# Designing a minibinder against a Ketobacter polyketide cyclase

Our target is a polyketide cyclase from Ketobacter, or possibly one domain of it.

Target sequence: MNLLALEKVVIDKSSQEIFDYVSNMENFSGWFTGVVHIASLNELSHGAKGKTYLETVKIPFKGNSKVKITVVESQSPTTFITEGTLSPIKPRMEIAIRETSGGNEVIWAMYSRNNSFLFKRLMLPLVRSEMSKRAKRSVKRLKEKLGG

Starting minibinder: MLKLNKFFYSEFTFGRELFKKLDEDGKKEFRAQFRETREMMSSLFIGALNTPEMREFYAVLTKSDDVFSSPDKMQRYLEELVDSLEKVLKAMQ

Every structure and binding effect we discuss is computed, and none has been measured.

## Step 1: F30Q

We begin on the binder's second helix, where F30 rests against the target's L118. Given F30Q, the model would expect binding that is greatly diminished relative to the starting design. It cannot place the variant reliably, so we have no new contacts to inspect. A polar amide is probably a poor substitute for an aromatic ring beside a leucine.

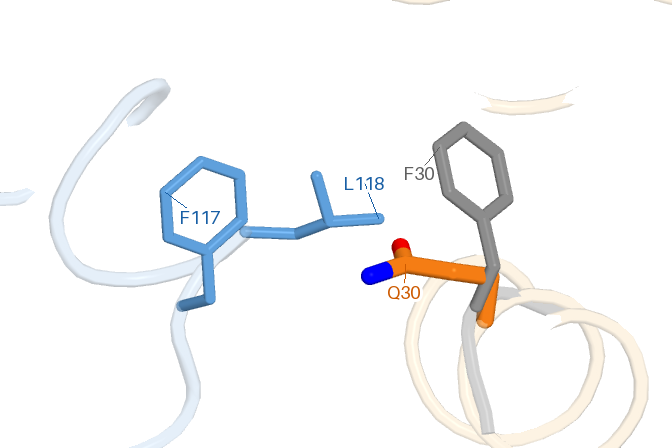
F30Q, laid onto the earlier design's pose near target F117 and L118, with the old side chain gray, the new one orange and target residues blue. Throughout, dashed lines are the polar contacts of just the one model drawn; only those that persist from model to model count as bonds in the text.

## Step 2: E36Q

On the same helix, E36 touches the target's P88, forms a salt bridge with K90 and hydrogen-bonds to N114. The predicted interaction of the E36Q variant loses a great deal of strength against the current lead, still our starting design. No dependable binding arrangement emerges. Glutamine keeps the size and can still hydrogen-bond, so the missing negative charge is the likely cause.

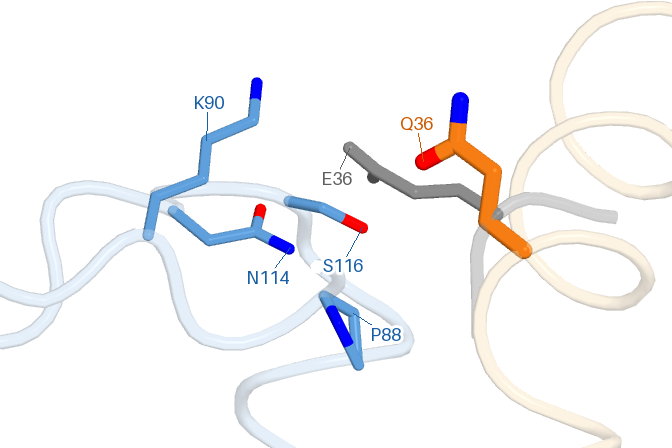
E36Q with target P88, K90, N114 and S116.

## Step 3: L44V

Farther along helix 2, L44 meets the target's F61, M123 and L126. So, the L44V variant versus the current lead: they are predicted to bind about the same, and we keep leucine. The shorter valine only grazes those residues, while the binder's L4 picks up L126. Either that compensates, or close contact at position 44 contributes little.

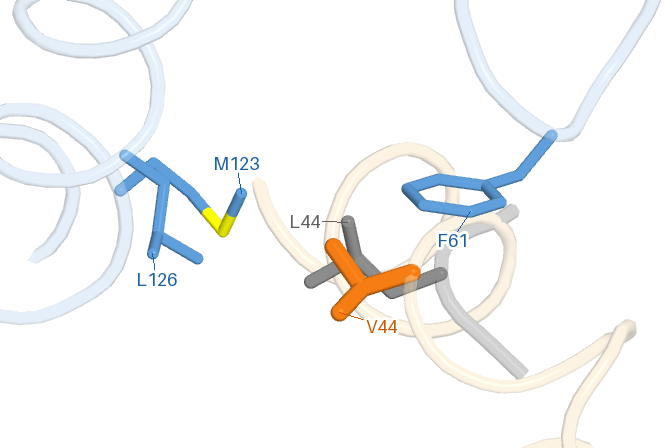
L44V with target F61, M123 and L126.

## Step 4: Q33E

Now consider Q33 on helix 2, which lies against the target's S116 and L118 and hydrogen-bonds to the backbone of F117 and L118. Given Q33E, the model would expect diminished binding, so the lead stands. Glutamate keeps the packing and the bond to L118 but loses the bond to F117. Its shape is nearly the same, which suggests that this stretch of backbone prefers a neutral amide, able to both donate and accept hydrogen bonds.

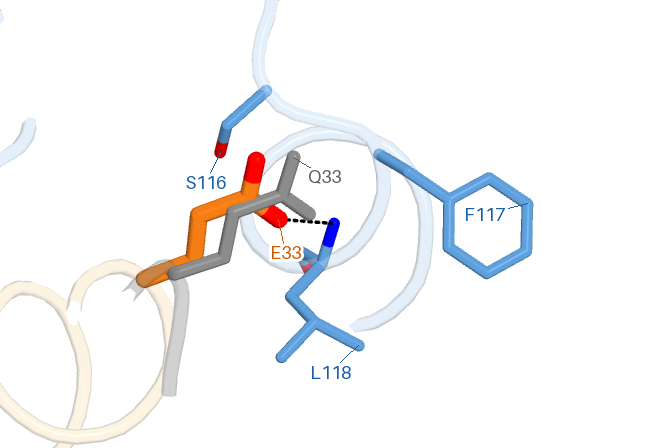
Q33E with target S116, F117 and L118.

## Step 5: Q33Y

We stay with Q33 and its bonds to the target backbone, this time substituting tyrosine. The Q33Y interaction is computed to be far weaker than the current lead's, and the binder's position becomes uncertain. Tyrosine can hydrogen-bond too, but its bulky ring presumably cannot put the hydroxyl where the amide sat.

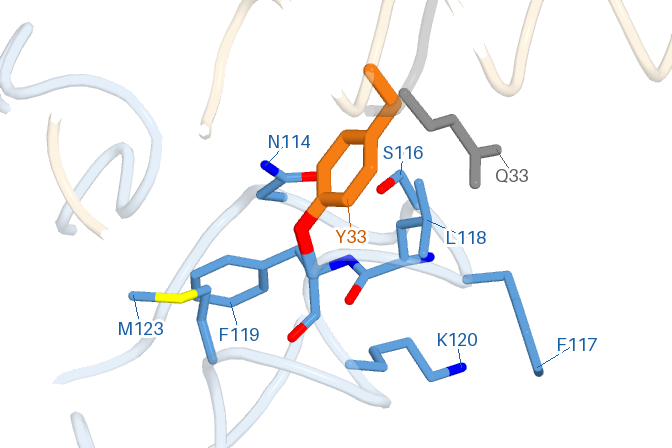
Q33Y with target N114, S116, F117, L118, F119, K120 and M123.

## Step 6: N5L

Over on the binder's first helix, N5 has no lasting contact with the target. So, N5L versus the current lead: the variant is predicted to bind tighter, and we carry it forward.

The leucine makes no lasting contact either. Its neighbour L4 now reaches the target's L126, but that also happened with L44V, without benefit, so the contacts don't really explain the gain. One possibility is that leucine, a better helix former than asparagine, steadies this end of the binder.

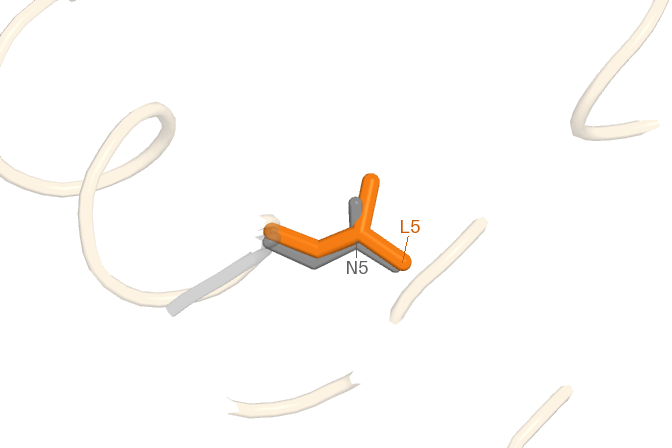
N5L, with no target residue close enough to be drawn.

## Step 7: M40F

Back on helix 2, M40 nestles among the target's P88, I89, M123 and V127. Given M40F, the model would expect much poorer binding than for the current lead, now N5L. It finds no convincing fit. Both side chains are hydrophobic, so I suspect shape: methionine can bend between the target's loop and helix, where a rigid ring may not fit.

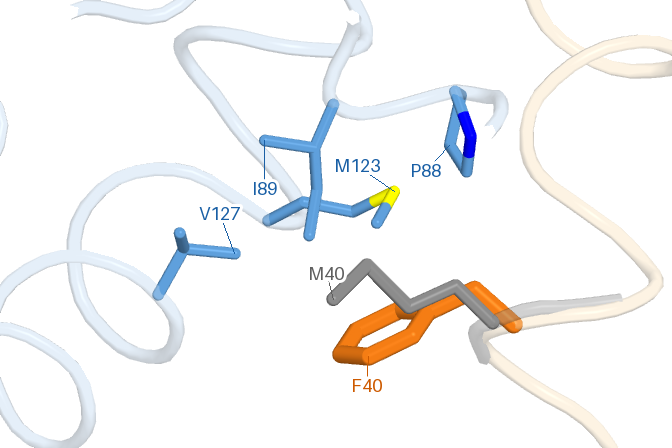
M40F with target P88, I89, M123 and V127.

## Step 8: Q33M

Here we put methionine in place of Q33, the partner of the target backbone at F117 and L118. The modelled Q33M interaction loses strength sharply against the current lead, and its geometry is left unresolved. Methionine has similar length and flexibility but no amide. Together with glutamate and tyrosine, it suggests that this site needs well-placed hydrogen bonds as well as the right size.

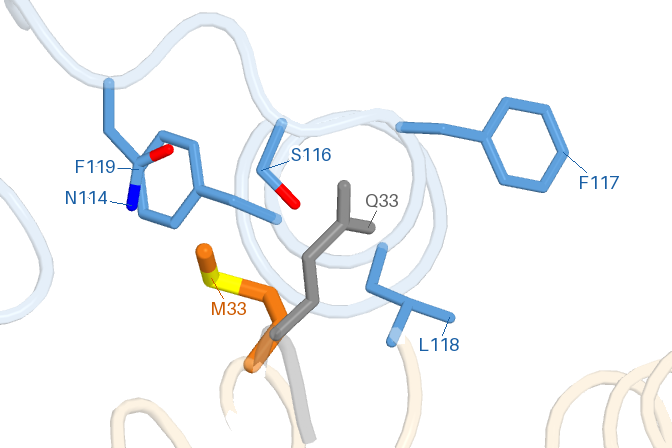
Q33M with target N114, S116, F117, L118 and F119.

## Step 9: M41F

M41, also on helix 2, leans on the target's L122 and M123. So, M41F versus the current lead: the variant is predicted to bind far more weakly. The model cannot settle on a complex. As at position 40, a broad, stiff ring may crowd a space that a flexible chain fills comfortably.

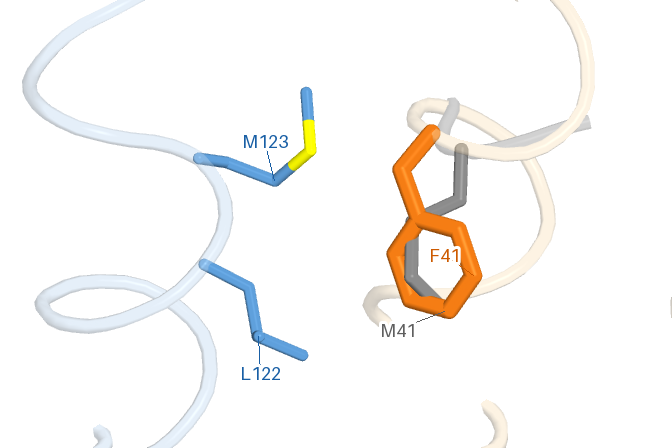
M41F with target L122 and M123.

## Step 10: F8A

On helix 1, F8 sits against the target's L122. Given F8A, we would expect binding that is severely diminished, and the model offers no trustworthy placement. A methyl group probably leaves a gap where the ring covered that leucine, and it may loosen the binder's own packing too.

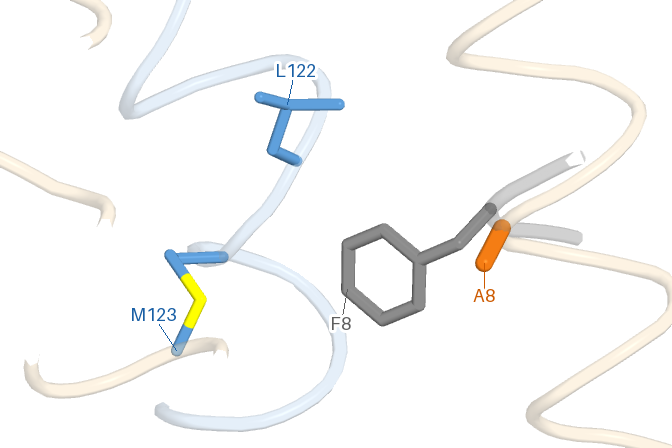
F8A with target L122 and M123.

## Step 11: L44M

We return to L44, beside the target's F61, M123 and L126. The interaction made by the L44M variant is predicted to lose strength against the current lead, so leucine stays.

Of those partners, methionine keeps only L126. Elsewhere, the binder's T37 trades M123 for F119, and its E11 stops packing against R121. Since valine was tolerated with little contact, the cost probably comes from the longer chain unsettling the wider interface.

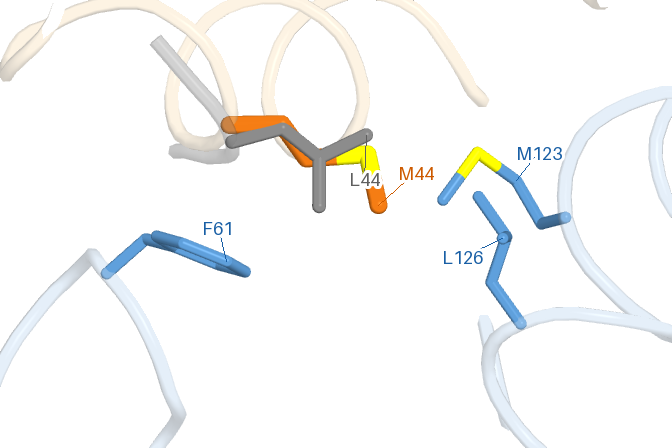
L44M with target F61, M123 and L126.

## Step 12: T37V

In the middle of the binding stretch of helix 2, T37 touches the target's M123. So, T37V versus the current lead: the prediction is tighter binding, and our lead becomes N5L/T37V.

Valine keeps M123 and adds P88 and F119, while the binder's F8 gains L126. Notice how small the mutation is: a hydroxyl becomes a methyl on the same branched frame. That likely suits these nonpolar surroundings, because it removes a polar group without adding much bulk.

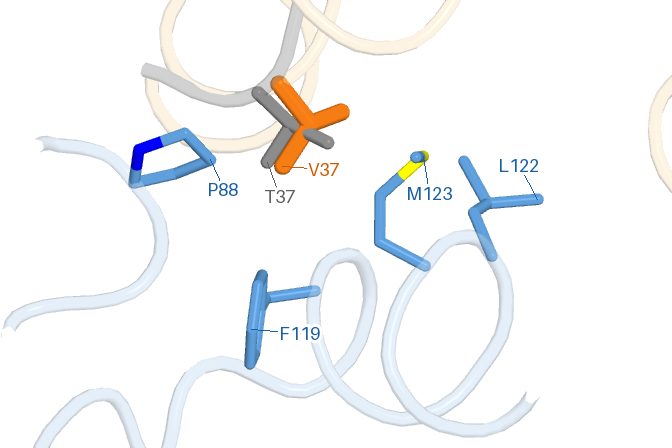
T37V with target P88, F119, L122 and M123.

## Step 13: M40F

With valine at 37, we revisit M40, which still contacts the target's P88, I89, M123 and V127. Given M40F on this background, the model would expect diminished binding, so we retain methionine.

This time we have a structure to read. The ring touches M123 and L126 but leaves P88, I89 and V127. The binder's V37 also loses P88, and its M41 loses M123. This supports our earlier inference that the ring fits poorly between loop and helix.

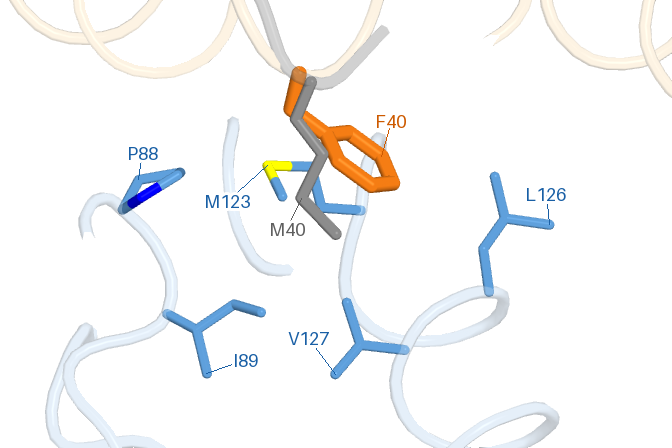
M40F with target P88, I89, M123, L126 and V127.

## Step 14: E36K

Recall that the binder's E36 pairs with the target's K90 and also contacts P88 and N114. The E36K interaction is predicted to fall far below the current lead in strength, with no reliable docking. A lysine facing K90 should be repelled. Neutral glutamine also fared badly, so the simplest reading is that this position needs its negative charge.

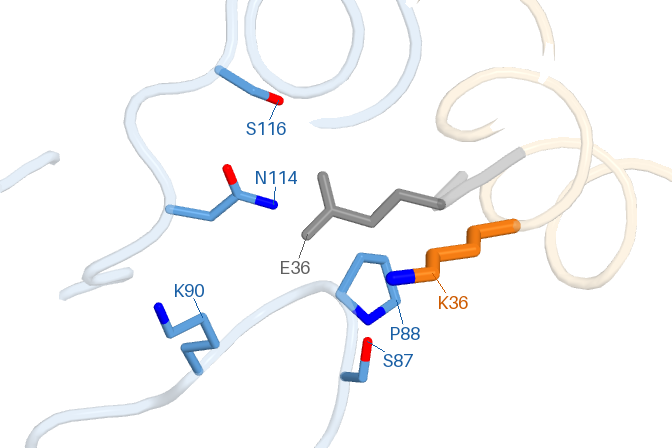
E36K with target S87, P88, K90, N114 and S116.

## Step 15: F14Q

In the current lead, F14 on helix 1 lies along the target's R121. So, F14Q versus that lead: their computed binding is about the same, and we keep phenylalanine.

Glutamine hydrogen-bonds to R121, while the binder's L44 gains contact with L126 and its F8 loses it. Arginine offers both a surface to lie against and polar groups to bond with, so one interaction plausibly replaces the other. Compare position 30, where the same mutation faced a leucine that offered no such alternative.

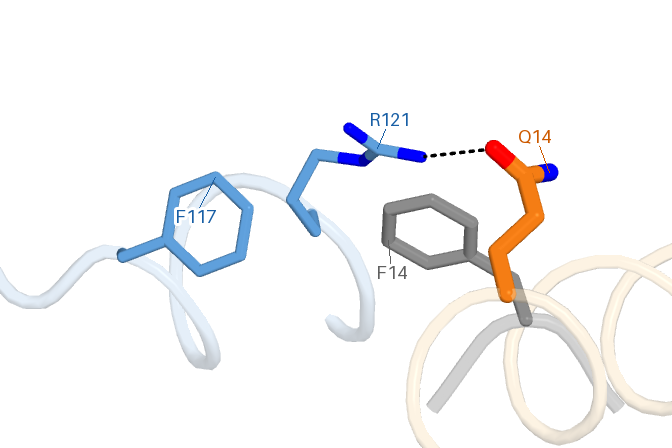
F14Q with target F117 and R121.

## Step 16: F8Y

The binder's F8 now touches both L122 and L126 on the target. Given F8Y, the model would expect improved binding, and we add this mutation to the lead.

Tyrosine keeps both leucines and makes a hydrogen bond to the backbone of L122. Meanwhile, the binder's F34 gains contact with L122 and its F7 loses it. The likely advantage is that tyrosine preserves the ring that alanine lacked and supplies a hydroxyl within reach of a partner.

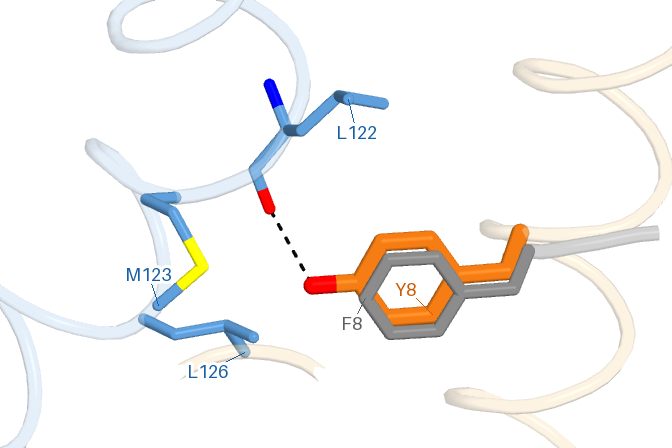
F8Y with target L122, M123 and L126.

## Step 17: M41Q

We turn again to the binder's M41, against the target's L122 and M123. The predicted M41Q interaction loses much of its strength against the current lead, so methionine remains. Glutamine holds on to M123 but no longer touches L122. An amide is probably costly to bury here, and with the phenylalanine result, this points to a need for a chain that is both nonpolar and flexible.

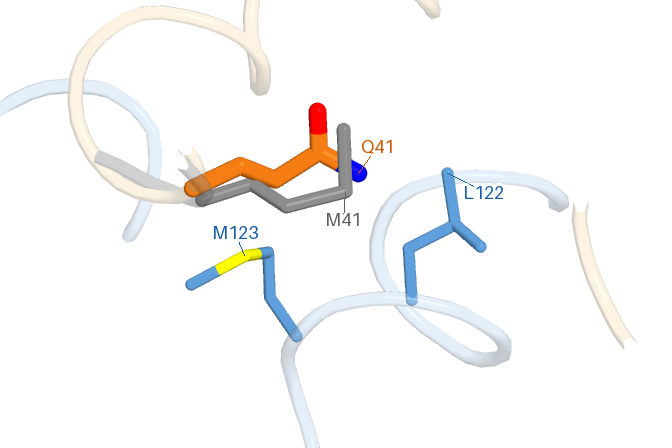
M41Q with target L122 and M123.

## What this target wants

The best design is N5L/F8Y/T37V. It is predicted to bind far better than the starting design, and its interface is modelled with confidence.

Final sequence: MLKLLKFYYSEFTFGRELFKKLDEDGKKEFRAQFREVREMMSSLFIGALNTPEMREFYAVLTKSDDVFSSPDKMQRYLEELVDSLEKVLKAMQ

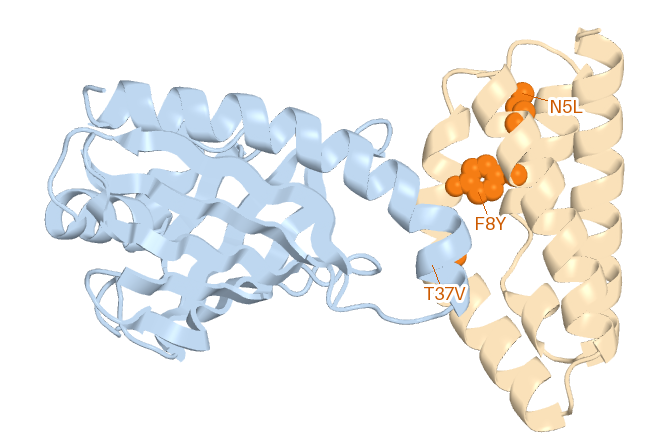
The whole final complex, with the target pale blue, the binder pale orange and side chains that differ from the start as orange spheres.

The predictions favor a closely fitted hydrophobic surface over the target's L118, L122, M123 and L126, extending to the loop at P88 and I89. On the binder, that means an aromatic ring at 8, with tyrosine preferred for its backbone bond, phenylalanine at 30, a compact valine at 37 and flexible methionines at 40 and 41.

They also favor specific polar partners: the binder's Q33 for the target backbone at F117 and L118, and its negatively charged E36 for K90. The binder's E11 and E39 form salt bridges with the target's R121 and K62, though neither was varied.

There is some freedom at binder position 14, which accepts phenylalanine or glutamine, and at 44, which accepts leucine or valine but does worse with methionine. Leucine at 5 is favored even without direct contact.

What the predictions tell us to avoid is shrinking position 8, putting a polar amide at 30 or 41, fitting rigid rings at 40 or 41, replacing the amide at 33, and removing or reversing the charge at 36.